A minibinder against PhoU, substitution by substitution

Our target is the phosphate-specific transport system accessory protein PhoU from Deinococcales: MREVFDSAIHDISVDFLRMQSLTLEQISKIRSALASGSLLGLHRKIKILDLEVDRIEIELESACLNAIARHQPMAKDLRFFLLILKSLTDLERVGDYAVHIAADLEDLSGDLKPSARGDVLPMLGRLADMLERMSYAYTEQDLAAAETVREMDDDIDSLYEQLQRSSLTRILEDPRSLSSSLKINRMARSLERLGDHIVNIAKRIGYWETGQR

We start from this 67-residue minibinder: SIAREVRRAARDFLEEMERRGIPVSPKMRRVAEDFMRVTDGEDPGRVLSDLFVIRLAGRMYIRRAEE

Backbone model:
């Protein structure tokens, strides 16, 4: 009875953590590949991880619906399932953005100037830190850690603005860089939106703990 | 090595849950058993991810039991 419900909660909790860990692995692999300049095959490597993210999403949705139907959870336990169910879309989007960023980097590889790499690497590093902090907040039900994720996202906004200024400088110095600079800006917007999804999950951790929006 | 840390963490997880009397689902037992077979020849990013998962899973199990 309670043991069966607790077992379901544990399995769902760990699967959600595994889904988060896969997205962190995606970002970390992209970051490492960009830092080393070894971009060949990156898109495929990130896509393979994303297929696992997608598989866990389907299994978690089914597991949550089944647990709700069987046990009719209330209060904080119900808010836990709502956290999971609403956050599945956010993690799926993180995975999708990771695949697109990997594809763009691989496509740009020979055209990626050192200054552009210098703009993108800090954004990837911050996103990895945000995912780790969000996972910590989730595991510990730590409201302060969850708020820190929002503060880290402000840093992403600042890094994005720096990248936009750098892109203008590159275009002014060499107008032939217009096409590659526009592609880099589109990729940077995807990085910024990826951060927004992490923040959404962090905000829901607060609701799970307190019942307050 | 990090792989050795993963194998130790997985063993410690199962031993800690047994010592505390906290039931471990068949699914999570298989996950921990898979982690006990992780080697140094595997991708470093995956090995770090596995360490991340097993350590945090242990904390979630203990926290739920304390509630």
């Amino acid at each position: 009875m309670r043991e069966v419900f607790d077992s379901a909660i544990h399995d769902i909790s760990v699967d959600f953590l595994r889904m988060q860990s896969l997205t962190l692995e995606q970002i970390s692999k992209i970051r490492s590949a960009l830092a080393s300049g070894s971009l060949l095959g990156l898109h495929r490597k990130i896509k393979i991880l994303d297929l696992e993210v997608d598989r866990i999403e389907i299994e978690l949705e089914s597991a949550c619906l089944n647990a709700i139907a069987r046990h009719q959870p209330m209060a904080k336990d119900l808010r836990f399932f709502l956290l999971i169910l609403k956050s599945l879309t956010d993690l799926e989007r993180v995975g999708d953005y990771a695949v697109h960023i990997a594809a763009d980097l691989e496509d740009l590889s020979g055209d990626l100037k050192p200054s552009a790499r210098g703009d993108v690497l800090p954004m990837l590093g911050r996103l990895a830190d945000m995912l780790e902090r969000m996972s910590y907040a989730y595991t510990e039900q730590d409201l302060a850690a969850a708020e820190t994720v929002r503060e880290m996202d402000d840093d992403i906004d600042s890094l994005y603005e720096q990248l936009q200024r750098s892109s203008l400088t590159r275009i002014l110095e060499d107008p032939r860089s217009l096409s590659s600079s526009l592609k880099i800006n589109r990729m940077a917007r995807s990085l910024e939106r990826l951060g927004d999804h992490i923040v959404n999950i962090a905000k829901r951790i607060g609701y799970w703990e307190t019942g307050q929006r | 090595s990090i792989a050795r840390e993963v194998r130790r963490a997985a063993r410690d997880f199962l031993e800690e849950m047994e010592r505390r009397g906290i039931p471990v689902s068949p699914k999570m037992r298989r996950v921990a058993e898979d982690f006990m077979r992780v080697t140094d020849g595997e991708d470093p990013g995956r090995v770090l991810s596995d360490l991340f998962v097993i350590r945090l899973a242990g904390r979630m199990y203990i926290r739920r039991a304390e509630e």

The site is largely helical. The binder lays its third helix across the target's Val14, Leu17 and Thr139, while its second helix and the preceding loop meet the target's acidic Asp11 and Asp15. Every structure here is computed, and every outcome reflects how a predicted interface is rated, with nothing measured. All substitutions are in the binder, each made on the running best.

1. We begin with Pro23Arg+Gly45Phe. Pro23, in a loop, rests against the target's Glu3, and Gly45, in helix 3, just grazes its Glu25 and Lys29. The mutant comes out ahead in the prediction, and both substitutions are carried forward. Arg23 keeps the Glu3 contact, Phe45 covers the target's Ser28, Lys29 and Ser32, and the binder's Arg46 gains a salt bridge to target Glu52. A ring filling space that glycine left empty is a plausible reason, though the two substitutions are not separated here.

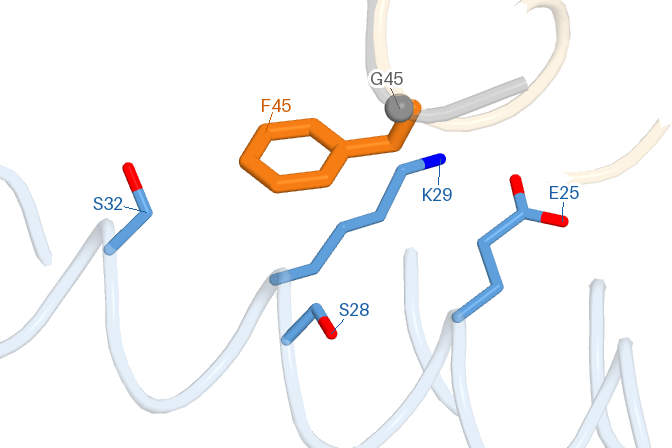
Gly45Phe, with the old residue in gray, the new side chain in orange and the target's Glu25, Ser28, Lys29 and Ser32 in blue. In every panel, a dashed line is a polar contact in that particular model; a bond that most other predictions lack is treated as absent in the text.

2. Ile22Thr+Glu67Arg changes two loop residues. Ile22 brushes the target's His10, and Glu67 hydrogen-bonds to its Gln141. Predicted affinity falls sharply. Neither new side chain holds a steady contact, and the binder's Arg23 and Met60 let go of target Glu3 and Leu17, respectively. The lost hydrogen bond may matter, but either substitution could be responsible.

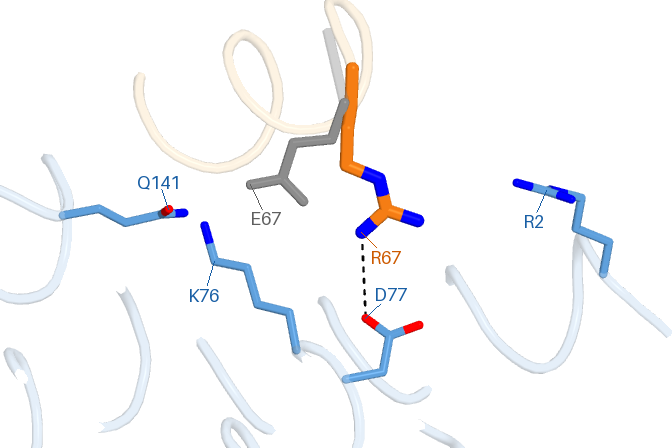
Glu67Arg beside the target's Lys76, Asp77 and Gln141.

3. Phe52Tyr+Val53Ile takes us to the middle of helix 3, where Phe52 lies against the target's Ser21 and Ser135, and Val53 against its Arg18. This mutant comes out far behind in the prediction. Tyr52 hydrogen-bonds to target Glu132 and Ile53 stays on Arg18, but the binder loses its Arg46 salt bridge and the contact from Met60 to target Val14. Perhaps the larger pair nudges the helix out of place.

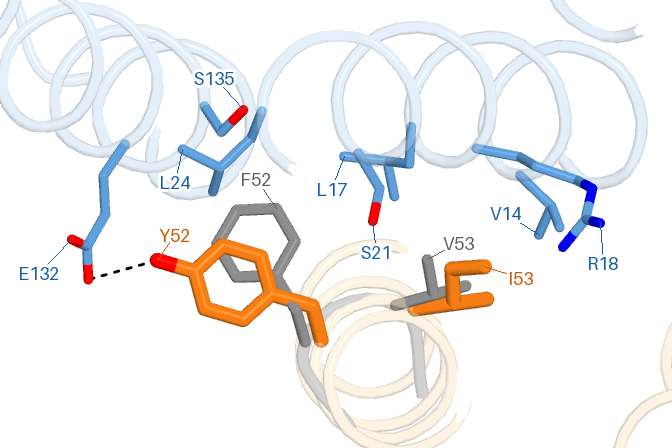
Phe52Tyr+Val53Ile among the target's Arg18, Ser21, Glu132 and Ser135.

4. Now consider Asp43Tyr. This loop aspartate forms a salt bridge with the target's Lys29, while sitting near the like charge of its Glu25. Predicted affinity falls a long way. The binder can no longer be placed with confidence, so we have no new contacts to read. The salt bridge may be worth more than relief from the neighboring repulsion.

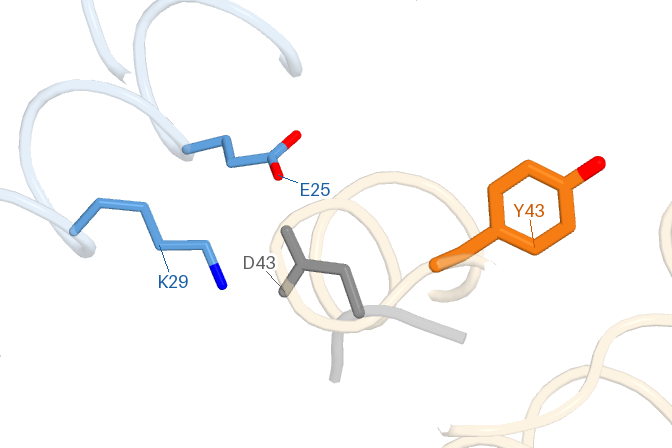
Asp43Tyr with the target's Glu25 and Lys29.

5. Val53Leu+Tyr61Leu replaces two helix 3 residues, which lean on the target's Arg18 and His10, respectively. The prediction puts the mutant far behind. No reliable binding arrangement emerges. Losing an aromatic ring against histidine could be costly, but so could the change of shape at position 53.

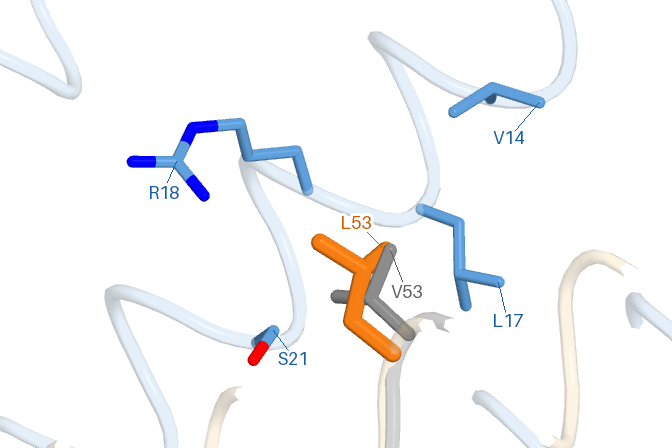
Val53Leu near the target's Val14, Leu17, Arg18 and Ser21.

6. In Phe52Trp+Glu67Leu, we replace the ring on the target's Ser21 and Ser135, along with the glutamate bonded to its Gln141. Predicted affinity falls. Trp52 keeps both serines and reaches target Leu17 and Leu24, while Leu67 finds no lasting partner. Either the indole fits poorly despite its reach, or its extra packing cannot repay the lost polar contact.

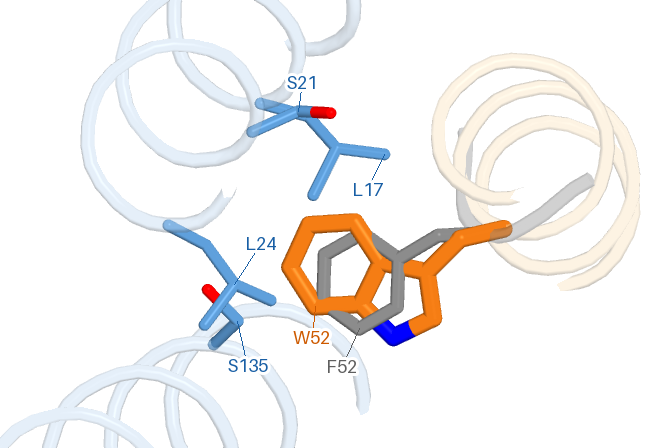
Phe52Trp with the target's Leu17, Ser21, Leu24 and Ser135.

7. Here is Ile22Thr alone, at the loop residue that only skims the target's His10. It comes out far behind in the prediction. Thr22 makes no steady contact, and the contacts do not explain so large a loss; isoleucine may support the loop's own shape. This substitution could therefore account for mutant 2 without any help from Glu67Arg.

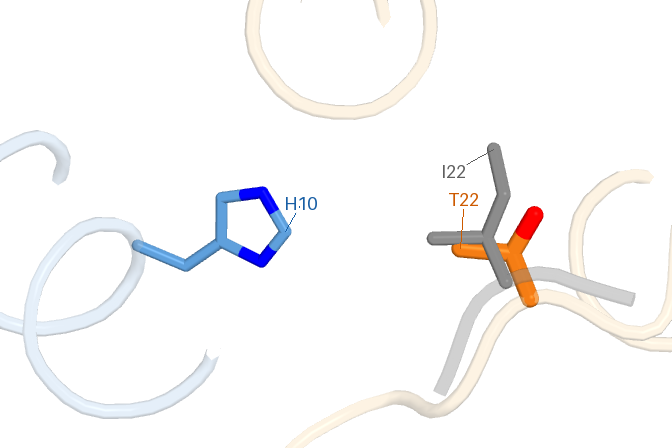
Ile22Thr next to the target's His10.

8. Arg64Thr sits near the end of helix 3, where the arginine forms salt bridges with the target's Asp6 and Asp77 and lies along its Ile9 and His10. We see a fall in predicted affinity. Thr64 hydrogen-bonds to His10, but the bridges are gone. Although the helix gains contacts elsewhere, its Met60 leaves target Val14, Leu17 and Tyr138. A short, neutral side chain probably cannot serve this acidic patch.

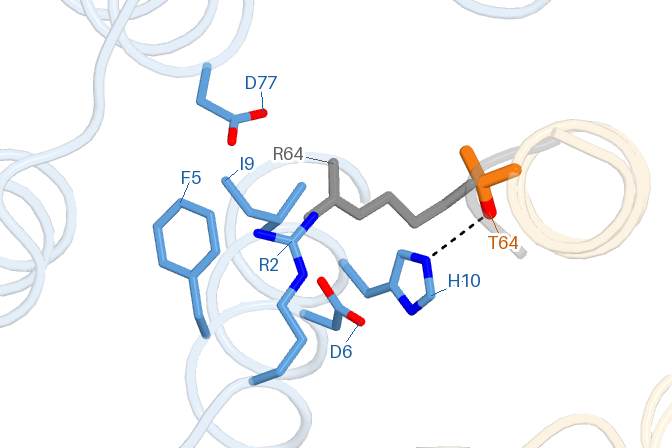
Arg64Thr among the target's Asp6, Ile9, His10 and Asp77.

9. Arg64Asn exchanges the same arginine, the partner of target Asp6 and Asp77, for an amide. The mutant lands far behind the running best in the prediction. Asn64 scarcely reaches target His10, and the binder's Arg23 slips off target Glu3. Again, the missing charge and length are the likely cause.

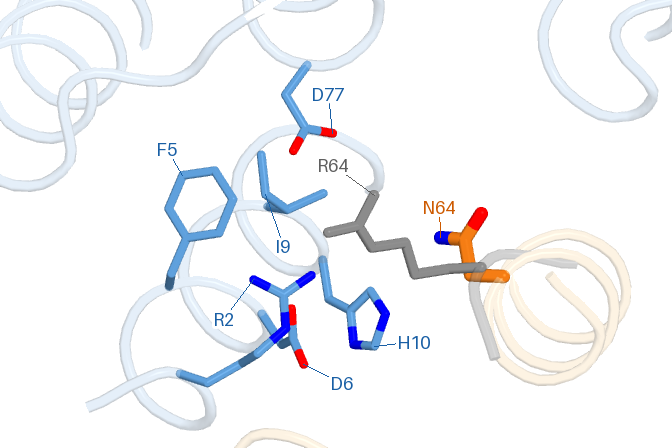
Arg64Asn with the target's Asp6, Ile9, His10 and Asp77.

10. Asp43Leu+Arg59Leu replaces the loop aspartate paired with target Lys29 and the helix 3 arginine paired with target Glu140. Predicted affinity falls steeply. Leu43 has no stable partner, Leu59 rests on the target's Thr139 and Glu140, and the binder's Phe45 loses target Ser28 and Ser32. The binder's Arg46 also ends up near the like charge of target Arg18. Hydrophobic contact seems a poor exchange for these ion pairs, though we cannot divide the blame.

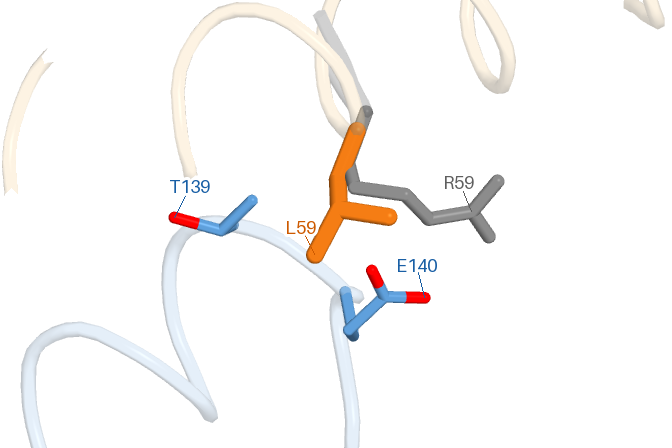
Arg59Leu beside the target's Thr139 and Glu140.

11. Phe45Ser+Tyr61Asn swaps two rings on helix 3 for small polar groups. Phe45 covers the target's Ser28, Lys29 and Ser32, and Tyr61 meets its His10. In the prediction, this pair comes out far behind. The binder's position becomes uncertain, possibly because packing is removed at two distant points at once.

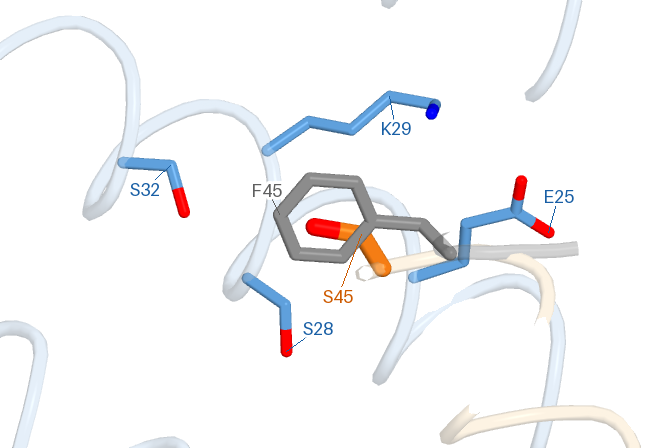
Phe45Ser with the target's Glu25, Ser28, Lys29 and Ser32.

12. Leu48Gln changes a helix 3 residue with no steady hold on the target. Predicted affinity rises, and Gln48 joins the running best. The glutamine makes no lasting contact either, and the binder's Arg23 loses target Glu3, so the contacts leave the gain unexplained. A polar residue may simply suit this spot on the binder.

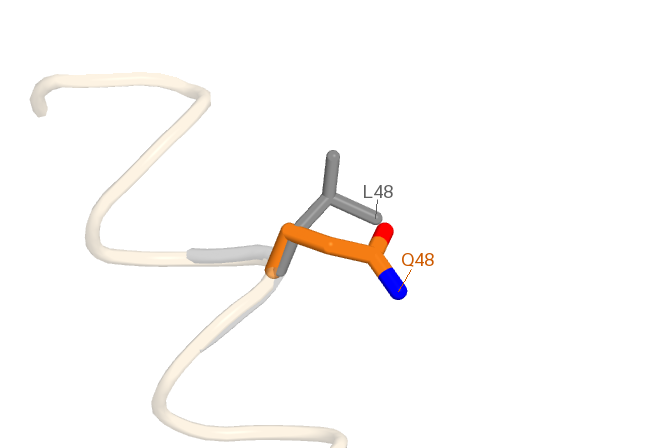
Leu48Gln, with no target residue close enough to be drawn.

13. Phe45Asp+Arg64Glu puts acids in place of the ring over target Lys29 and the arginine bridging target Asp6 and Asp77. The result is a large fall in predicted affinity. Asp45 forms a salt bridge with Lys29, but Glu64 only grazes target His10, and the binder's Met60 loses target Val14, Leu17 and Tyr138. An acid facing aspartates is probably repelled, and losing the ring may add to the cost.

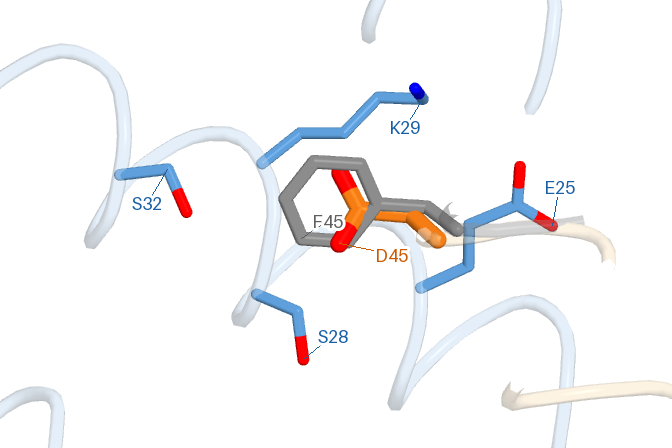
Phe45Asp near the target's Glu25, Ser28, Lys29 and Ser32.

14. With Phe45Val, only the ring spanning the target's Ser28, Lys29 and Ser32 changes. The mutant comes out behind in the prediction. Val45 touches target Glu25 and Lys29 but reaches neither serine. This suggests that the patch rewards a broad side chain, and that Phe45 contributes to the gain in mutant 1.

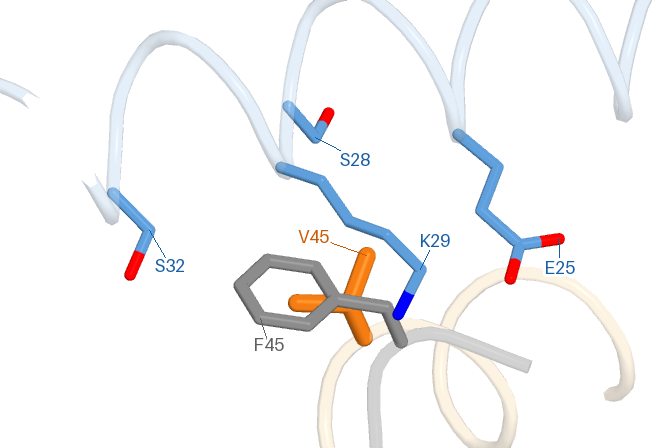
Phe45Val alongside the target's Glu25, Ser28, Lys29 and Ser32.

15. Ser25Leu alters the loop before helix 2, where the serine hydrogen-bonds to the target's Asp11. Predicted affinity falls heavily. The model settles on no trustworthy placement. Leucine cannot donate that side-chain hydrogen bond, and its nonpolar bulk probably sits badly beside a carboxylate.

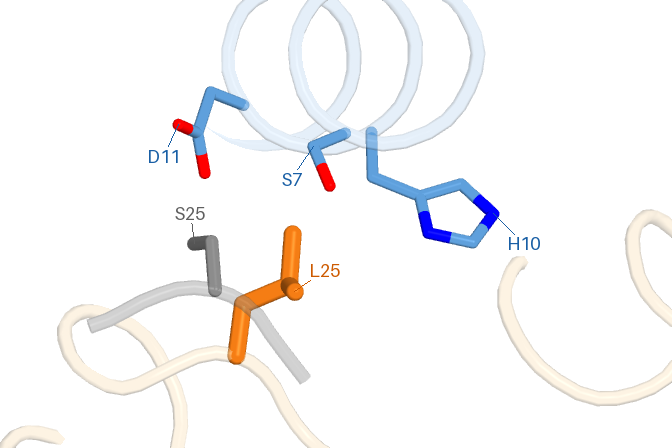
Ser25Leu with the target's Ser7, His10 and Asp11.

16. Next is Lys27Arg+Val53Tyr. Lys27, in helix 2, touches the target's Asp11 and pairs with its Asp15, while Val53 rests on its Arg18. The mutant comes out about level in the prediction, and we keep neither substitution. Arg27 preserves the lysine's contacts. Tyr53 lies against target Val14, Leu17 and Arg18 and hydrogen-bonds to the Val14 backbone, but the binder's Met28 and Met60 both lose that valine. The gains and losses may cancel.

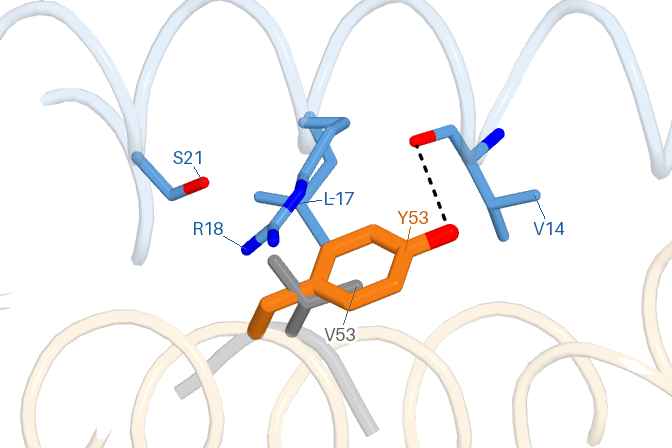
Val53Tyr among the target's Val14, Leu17, Arg18 and Ser21.

17. Met60Ile changes the helix 3 residue that spreads over the target's Ser13, Val14, Leu17, Tyr138 and Thr139. Predicted affinity rises, making this the running best. Ile60 retains Ser13, Leu17 and Thr139. Meanwhile, the binder's Ala57 picks up target Val14, Leu56 reaches target Ser135, and Ser25 meets target Ser7. The compact, branched side chain may let its neighbors settle closer.

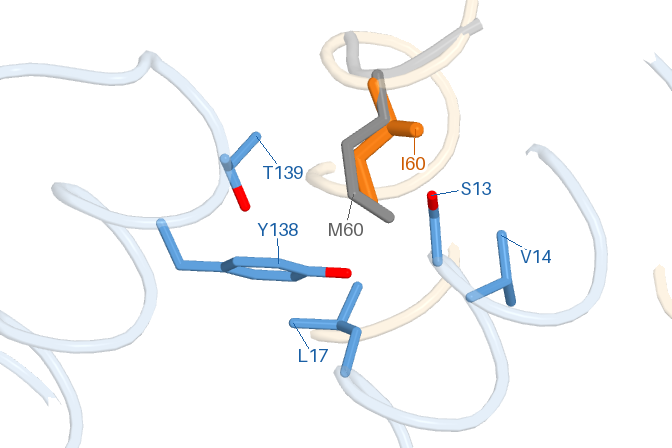
Met60Ile with the target's Ser13, Val14, Leu17, Tyr138 and Thr139.

The best design overall carries Pro23Arg+Gly45Phe+Leu48Gln+Met60Ile. It comes out far ahead of the start in the prediction, with a confidently modelled interface.

Here is its sequence: SIAREVRRAARDFLEEMERRGIRVSPKMRRVAEDFMRVTDGEDPFRVQSDLFVIRLAGRIYIRRAEE

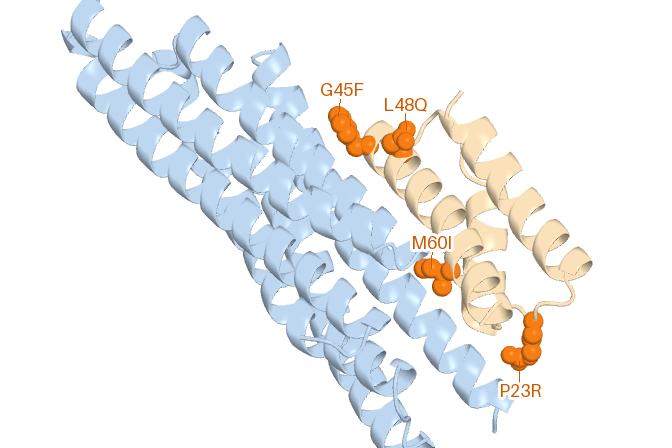
The whole final complex, with the target in pale blue, the binder in pale orange and the side chains that differ from the start as orange spheres.

So what does this target want? The predictions favor a helix 3 with a broad ring at position 45, over the target's Ser28, Lys29 and Ser32, and a compact hydrophobic residue at 60, against its Leu17 and Thr139. The binder's Phe52, Val53, Leu56 and Tyr61 complete that face, although none is tested alone. Away from the contacts, glutamine is preferred to leucine at 48.

Around this packing, the predictions favor matched polar partners: a long, positive arginine at 64 for target Asp6 and Asp77, an aspartate at 43 for target Lys29, and a small hydrogen-bond donor at 25 for target Asp11. The best design also keeps positive charges at 27 and 59, facing target Asp15 and Glu140.

They argue against trading those polar partners for nonpolar bulk, shortening Arg64, shrinking Phe45, or putting threonine at 22. Mutants with larger rings at 52 or 53 add local contacts without a predicted gain, so judge a side chain by how the whole binder sits around it.